Biochemist: The target is a DUF695 domain-containing protein from Mucilaginibacter.

Target sequence: MNDDLILEDNWTGAEGANANGIPVMVRYRQNIREFIDTGSYPTKIEISWLYDTDEAAEMPTPGEATVMENFEAALIAALEGDKQSILVAVMTGQGEKHWQWYTANARMAQERIDMALLDFETLPININTKEDPNWNDYFDFIADFGGAA

Starting minibinder: SEPLWKVRNSLGEPEVVEASESMQDLYDELEAVARSPNPDYAELRRALRRLVAAISEAQAMQPNPAYEELREKALALYDEVRAQ

In silico complex, binder last:
């Protein structure tokens, strides 16, 4: 893909509240402008995980959070090693955890995700794709937190 | 397509989450609440979920043995409180 580019682990975290006043936690990747400028990652993949908000909890149980961590690690191994896809933002709150990826090829990314999922029980996830060649959703997301690519 | 979450603090600014003295201080506060005479266990469970989540996000951004140690303590307290 873009073999000469280095994908850094340059993350910023933020804690806040959504429009309903409910706590959310986010992290987003920075220093990725060179990847954006290639035009090679035109498709956004959003993975949403629905978790239990029993007792009006804002965050997942520790047990479910552990499975989420293992899932994320498996996807990073499957998708980022050769820069096929790039994880750029993660948001947790109000019963949902969202991972936002940009991919060079949505079909290949889906196949790799399906292979990674073979190691897991059925997870409460939804996977949605969207053409976003200018990364508008990413820039809108980080602007809310004062970020810059 | 799902709407993007818009998140700002009460001042309209992003907040950076760090595993710092403030996470340790929060753990110490929650432990003290757990040992008080009449804890609100539901609120304590919610707060411990938030603490564990914050530590986990900090670890994901920048792995650190101190974060892992604090997370283990928070998990142990959560398990103790859940039994109530």
């Amino acid at each position: 893909m873009n073999d000469d580019l280095i994908l850094e682990d340059n993350w910023t975290g933020a804690e806040g509240a959504n429009a309903n006043g409910i706590p959310v936690m986010v992290r987003y990747r920075q220093n990725i402008r060179e990847f954006i400028d290639t035009g090679s990652y035109p498709t956004k993949i959003e993975i949403s995980w629905l978790y239990d908000t029993d007792e009006a909890a804002e965050m997942p149980t520790p047990g479910e959070a552990t499975v989420m961590e293992n899932f994320e690690a498996a996807l990073i191994a499957a998708l980022e090693g050769d820069k096929q896809s790039i994880l750029v933002a993660v948001m947790t709150g109000q019963g949902e955890k969202h991972w936002q990826w940009y991919t060079a090829n949505a079909r290949m990314a889906q196949e790799r995700i399906d292979m990674a999922l073979l190691d897991f029980e059925t997870l409460p996830i939804n996977i949605n794709t969207k053409e976003d060649p200018n990364w508008n959703d990413y820039f809108d997301f980080i602007a809310d937190f004062g970020g810059a690519a | 397509s799902e709407p993007l979450w818009k998140v700002r603090n009460s001042l309209g600014e992003p907040e950076v989450v760090e595993a710092s003295e403030s996470m340790q201080d929060l753990y110490d506060e929650l432990e003290a609440v757990a040992r008080s005479p009449n804890p609100d266990y539901a609120e304590l469970r919610r707060a411990l979920r938030r603490l564990v989540a914050a530590i986990s996000e900090a670890q994901a951004m920048q792995p650190n043995p101190a974060y892992e140690e604090l997370r283990e303590k928070a998990l142990a307290l959560y398990d103790e409180v859940r039994a109530q």

Structural biologist: All structures and binding changes here come from computer predictions rather than measurements.

Biochemist: Binder Trp5, in the first strand, has no steady contact with the target. Is predicted binding better with Trp5 to Phe?

Structural biologist: No, about the same, so Trp5 stays. Phe5 rests on the target's Gly13 and Ala14, but that brings no clear gain.

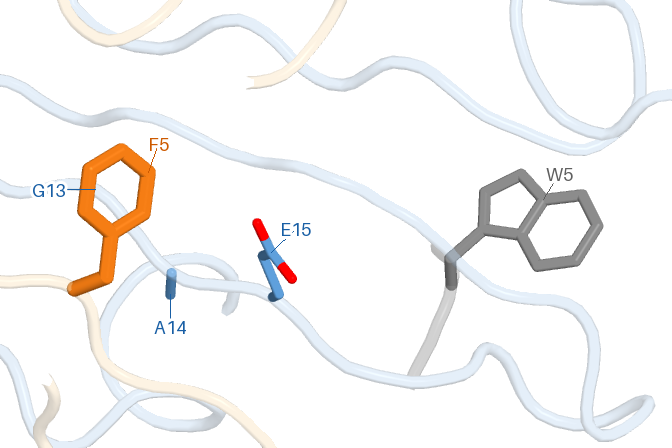
Trp5 to Phe near target Gly13, Ala14 and Glu15, with the old binder overlaid on the new pose, the old side chain gray, the new orange and target residues blue. Dashes in these pictures mark polar contacts in a single prediction; the description keeps to bonds found in a majority of the models.

Biochemist: In helix 2, binder Arg46 touches target Ala57 and hydrogen-bonds to Glu55's backbone. In helix 3, binder Leu75 contacts target Pro62. Do Arg46 to Glu and Leu75 to Met make a stronger binder?

Structural biologist: No, weaker in the prediction. Met75 still meets Pro62, while Glu46 touches target Ala56 and Ala57 without the hydrogen bond. A negative charge may suit that acidic loop poorly, though either swap could be responsible.

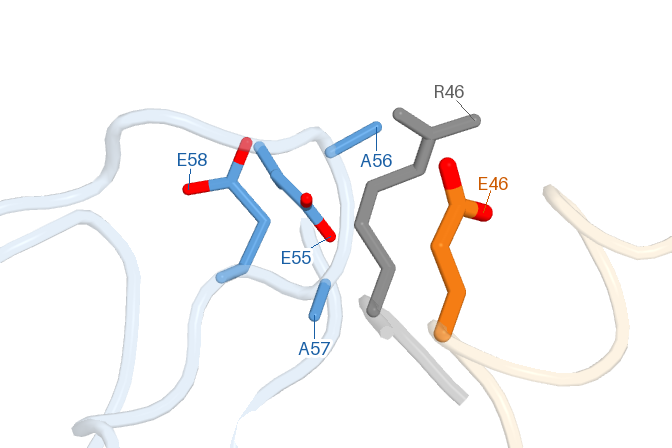
Arg46 to Glu beside target Glu55, Ala56, Ala57 and Glu58.

Biochemist: Binder Leu4, in strand 1, and Glu21 and Ser22, in helix 1, make no lasting target contacts. What's your estimate for Leu4 to Arg, Glu21 to Arg and Ser22 to Phe?

Structural biologist: They strengthen binding, by this estimate, and this becomes the working design. Arg4 hydrogen-bonds to target Thr12 and Gln30 and pairs its backbone with Gly13. Phe22 grazes target Glu15, and Arg21 makes no steady contact. Better strand pairing may help, as may added positive charge against an acidic target, but no swap is isolated.

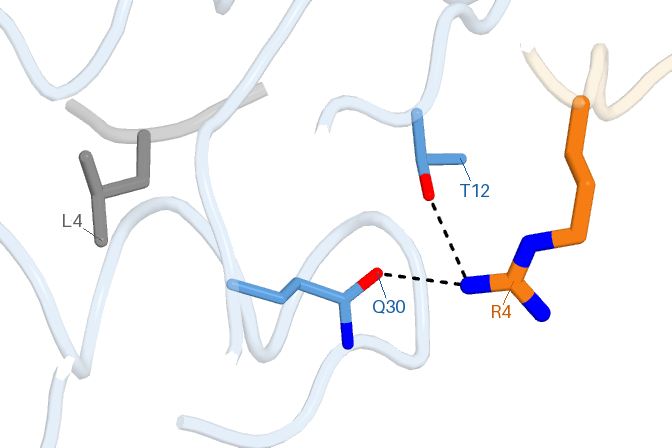
Leu4 to Arg near target Thr12 and Gln30, with the old binder overlaid on the new pose.

Biochemist: In helix 2, binder Glu57 lies against target Met25 and Arg27, forming salt bridges with Arg27 and Lys97, while binder Gln59 brushes target Glu69. Do Glu57 to Arg and Gln59 to Asn, together with Arg4 to Ile, weaken or strengthen the association?

Structural biologist: They weaken it in the model, and the pose shifts. Ile4 and Asn59 have no steady contacts. Arg57 hydrogen-bonds to the backbone of target Ala14 and Val26, but the salt bridges are gone, as is binder Lys6's pairing with target Gly13. Putting a positive charge beside Arg27 is a plausible cause.

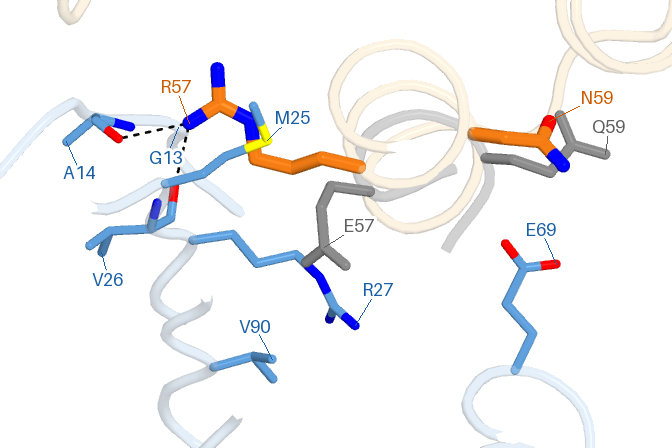
Glu57 to Arg and Gln59 to Asn, with target residues including Ala14, Val26, Arg27 and Glu69.

Biochemist: Binder Lys6, in strand 1, pairs with the backbone of target Gly13 and Glu15, touches Thr12 and Ala14, and hydrogen-bonds to Tyr28 and Phe145's backbone. Would Lys6 to Phe, with Glu57 to Arg at those same salt bridges, hurt binding?

Structural biologist: Yes, it's predicted to hurt badly. The model finds no reliable pose, so I can't describe new contacts. Phenylalanine cannot supply lysine's side-chain hydrogen bonds, and Arg57 reverses a well-matched charge, so two anchors may be lost together.

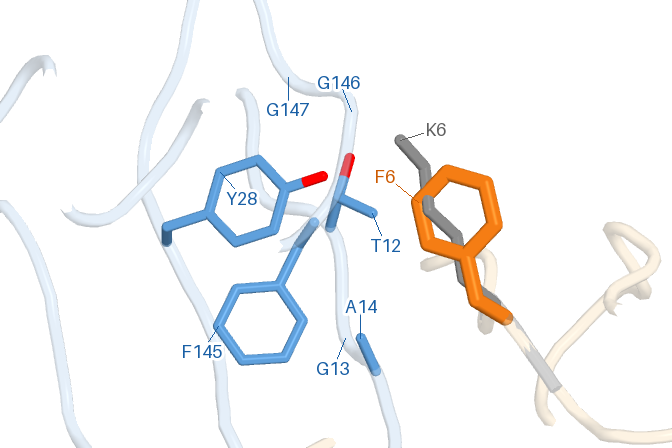
Lys6 to Phe, overlaid on the earlier design's pose, near target Thr12, Tyr28 and Phe145.

Biochemist: Binder Met61, in helix 2, nestles against target Trp11, Thr12, Gly13 and Arg27. Does the binder do better with Met61 to His?

Structural biologist: No, predicted binding is worse. His61 hydrogen-bonds to Trp11 and touches target Asp9, but leaves the other residues, and binder Lys6 loses part of its hold on the target strand. Flexible, nonpolar methionine probably fits this patch better than a polar ring.

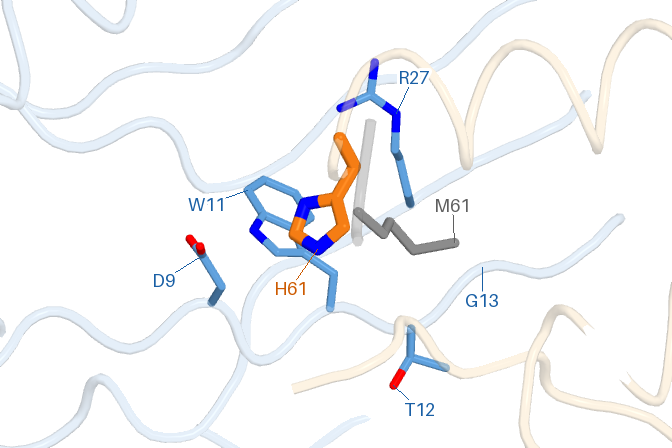
Met61 to His among target Asp9, Trp11, Thr12, Gly13 and Arg27.

Biochemist: In helix 2, binder Arg50 forms a salt bridge with target Glu58 and touches Met59, while binder Ala54 sits on target Met25. Do Arg50 to Glu and Ala54 to Asp, plus Arg4 to Lys in the paired strand, give a stronger binder?

Structural biologist: No, a far weaker one, as modelled. Lys4 keeps the backbone pairing but loses the bonds to target Thr12 and Gln30. Glu50 gives up the salt bridge, Asp54 lands near target Glu15, and binder Arg45 and Arg46 lose their bonds to target Glu55. I suspect repulsion from the added acids.

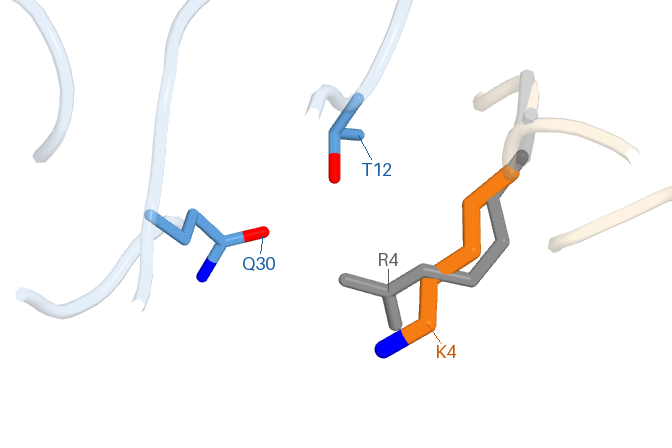
Arg4 to Lys near target Thr12 and Gln30.

Biochemist: In the working design, binder Trp5 now contacts target Gly13 and Met25. What's your estimate for Trp5 to Phe here?

Structural biologist: It strengthens binding, by this estimate, and is carried forward. Phe5 keeps both partners, and binder Val7 now reaches target Glu15, although Arg4 loses its bond to target Thr12. The smaller ring may fit better once the strands are paired, which could explain why the same swap made no difference earlier.

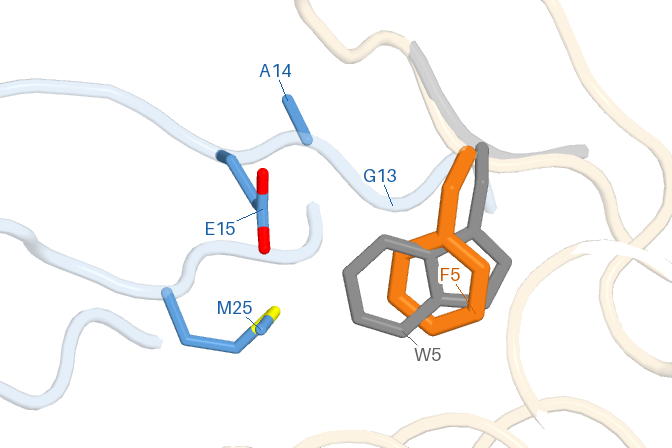
Trp5 to Phe beside target Gly13, Ala14, Glu15 and Met25.

Biochemist: The binder's own Glu69, in helix 3, has no steady target contact. Does Glu69 to Gln weaken or strengthen the association?

Structural biologist: Neither, in the prediction, so it isn't kept. Gln69 also stays clear of the target, and removing this charge seems to matter little.

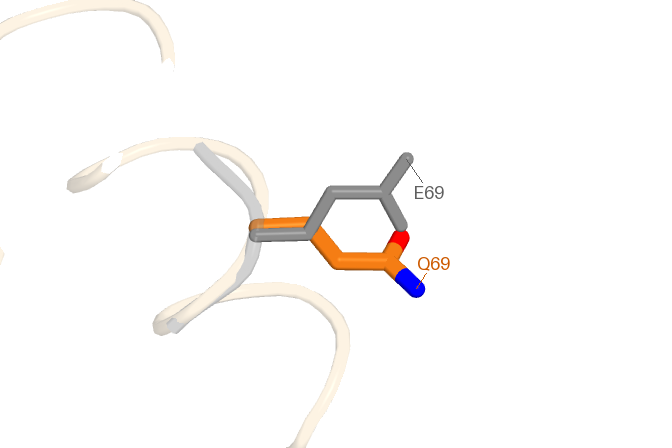
Binder Glu69 to Gln, with no target residue close enough to draw.

Biochemist: Binder Val7, in strand 1, touches target Glu15, Arg46 holds the target's acidic loop, and Met61 fills the patch by target Trp11. Would Val7 to Leu, Arg46 to Tyr and Met61 to Val hurt?

Structural biologist: Yes, they're predicted to hurt a great deal. Leu7 only skims Glu15, and Tyr46 hydrogen-bonds to target Glu55. Val61 no longer reaches target Gly13, and binder Arg4 loses its pairing there. Shortening Met61 may loosen this region, consistent with the histidine variant, but the other swaps could contribute.

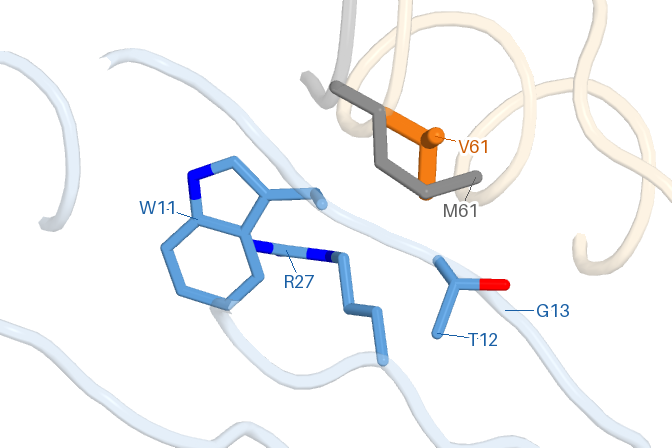
Met61 to Val near target Trp11, Thr12, Gly13 and Arg27.

Biochemist: Along helix 2, binder Arg45, Arg49 and Arg50 form salt bridges with target Glu55, Asp54 and Glu58, respectively. Arg49 also lies along that loop and bonds to its backbone. Is binding better with Arg45 to Ala, Arg49 to Gln and Arg50 to Tyr?

Structural biologist: No, it's predicted to be about the same, and the working design stands. Ala45 loses contact, but Gln49 keeps the backbone hydrogen bonds to target Met59 and Pro60. Tyr50 hydrogen-bonds to target Glu15 and covers Met25 and Met59. That packing may offset the lost salt bridges, or they may be worth little.

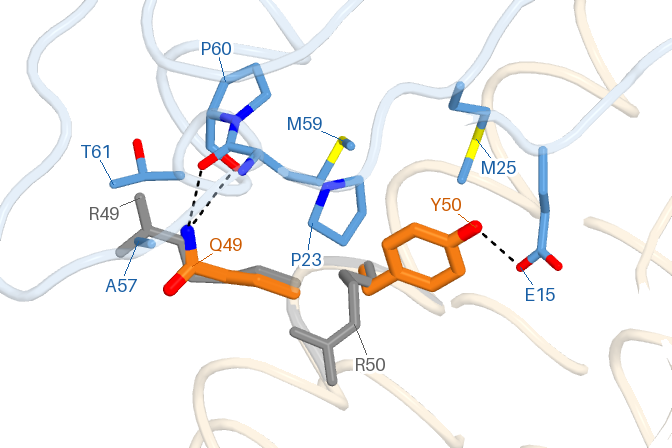
Arg49 to Gln and Arg50 to Tyr, with target residues including Glu15, Met25, Met59 and Pro60.

Biochemist: Starting again from those salt bridges to target Glu55 and Glu58, do Arg45 to Leu and Arg50 to His make a stronger binder?

Structural biologist: No, an equivalent one in the model, so neither is kept. Leu45 has no steady contact, His50 takes the same partners as the tyrosine, and binder Arg46 picks up target Glu58. Again, the original salt bridges look replaceable.

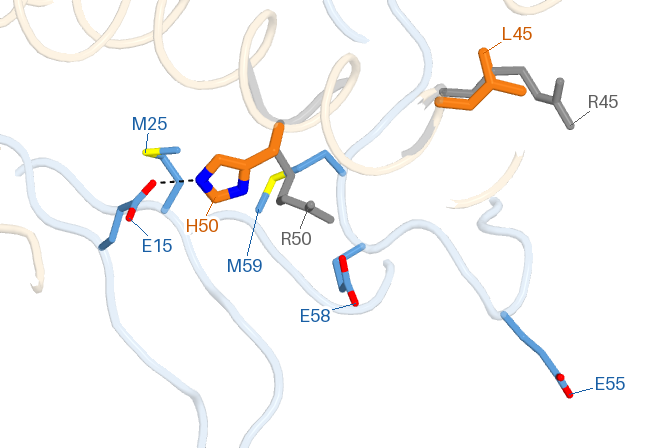
Arg50 to His and Arg45 to Leu near target Glu15, Met25, Glu55, Glu58 and Met59.

Biochemist: Binder Arg45 still pairs with target Glu55, while binder Glu72, in helix 3, has no steady contact. What's your estimate for Arg45 to Glu with Glu72 to Gln?

Structural biologist: They strengthen binding, by this estimate, and both join the working design. The swapped residues' contacts don't explain it: Glu45 sits near the like-charged target Asp54, and Gln72 has no steady partner. Elsewhere, binder Phe5, Phe22 and Leu48 gain packing on target Ala14, Met25 and Pro62, respectively, so the binder may settle more snugly.

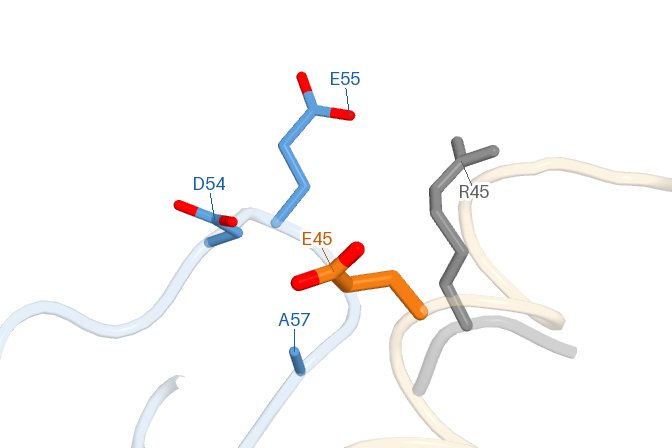
Arg45 to Glu near target Asp54, Glu55 and Ala57.

Biochemist: Binder Arg50 now forms a salt bridge with target Glu15, and binder Ala60, also in helix 2, touches target Arg27. Do Arg50 to Tyr and Ala60 to His weaken or strengthen the association?

Structural biologist: They weaken it greatly in the prediction. Tyr50 makes the same contacts as before and His60 still touches Arg27, but binder Phe22 and Leu48 lose their packing. Since tyrosine was tolerated earlier, I suspect crowding by histidine, although Arg50 may matter more in this design.

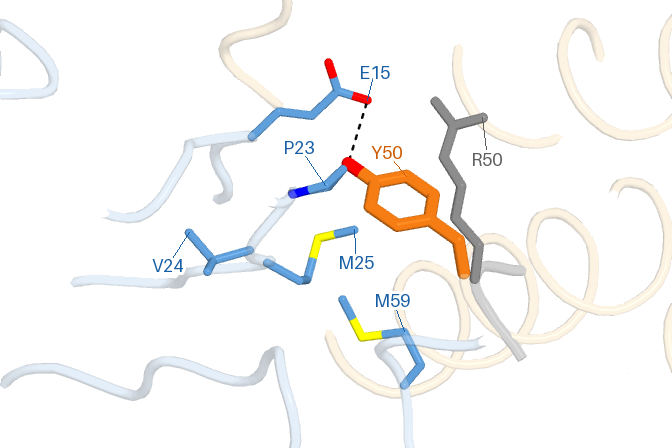
Arg50 to Tyr near target Glu15, Pro23, Val24, Met25 and Met59.

Biochemist: Binder Arg4 now holds the target only through backbone pairing with Gly13. Would Arg4 to Met hurt?

Structural biologist: No, the model suggests no real effect, and Arg4 stays. Met4 preserves the pairing, so the backbone seems to matter more here than the charge.

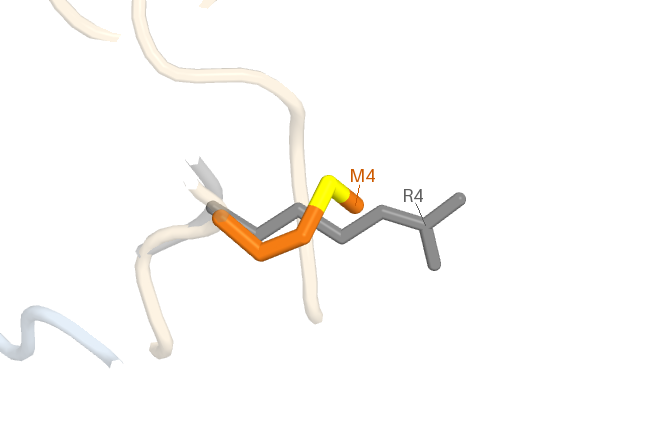
Arg4 to Met, with no target residue close enough to draw.

Biochemist: Binder Phe5 lies across target Gly13, Ala14 and Met25. Is binding better with Phe5 to Leu?

Structural biologist: No, it's predicted to be far worse. Leu5 reaches only Gly13, and binder Phe22 and Leu48 lose their packing too. A flat aromatic ring probably covers this surface in a way that branched leucine cannot.

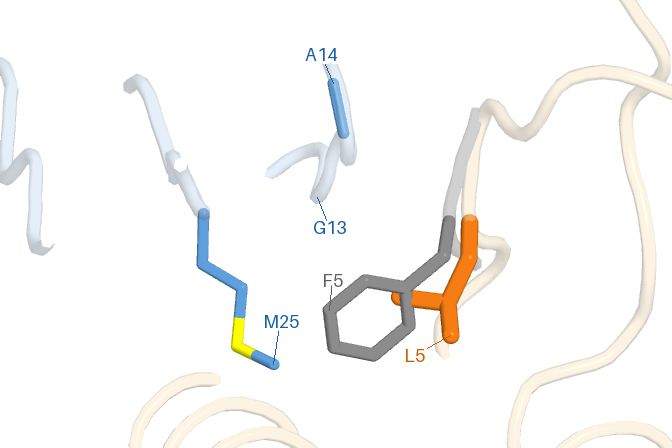
Phe5 to Leu beside target Gly13, Ala14 and Met25.

Biochemist: Which design comes out best overall?

Structural biologist: The one carrying Leu4 to Arg, Trp5 to Phe, Glu21 to Arg, Ser22 to Phe, Arg45 to Glu and Glu72 to Gln. It has a confidently modelled interface and is predicted to bind far better than the start.

Final sequence: SEPRFKVRNSLGEPEVVEASRFMQDLYDELEAVARSPNPDYAELERALRRLVAAISEAQAMQPNPAYEELRQKALALYDEVRAQ

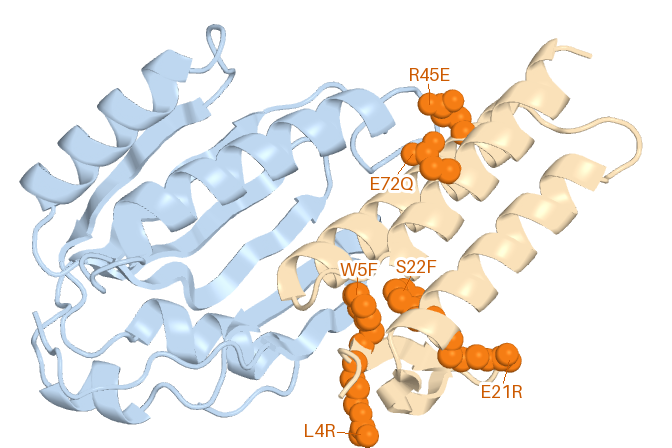
The whole final complex, with the target pale blue, the binder pale orange and side chains that differ from the start as orange spheres.

Biochemist: So what does this target want from a binder?

Structural biologist: The predictions favor a strand that pairs with target Gly13 and Glu15 through binder positions 4 and 6. Position 5 needs an aromatic ring, preferably phenylalanine, while position 4 accepts arginine or methionine. They also favor keeping Lys6 for its hydrogen bonds, Glu57 facing target Arg27 and Lys97, flexible Met61 by target Trp11, and small residues at binder positions 54 and 60, though much of that evidence comes from combined swaps.

In the best model, binder Arg46 and Arg49 hold the acidic loop, Leu48, Val52 and Leu75 surround target Pro62, and Ser56 and Arg71 engage target Glu69. Position 45 is permissive, and position 50 can take a polar ring in some designs.

The predictions argue against leucine at binder position 5, histidine or valine at 61, a positive charge at 57, and acids at 46, 50 or 54. Charge appears to matter site by site, so an acidic target is no reason to add arginine everywhere.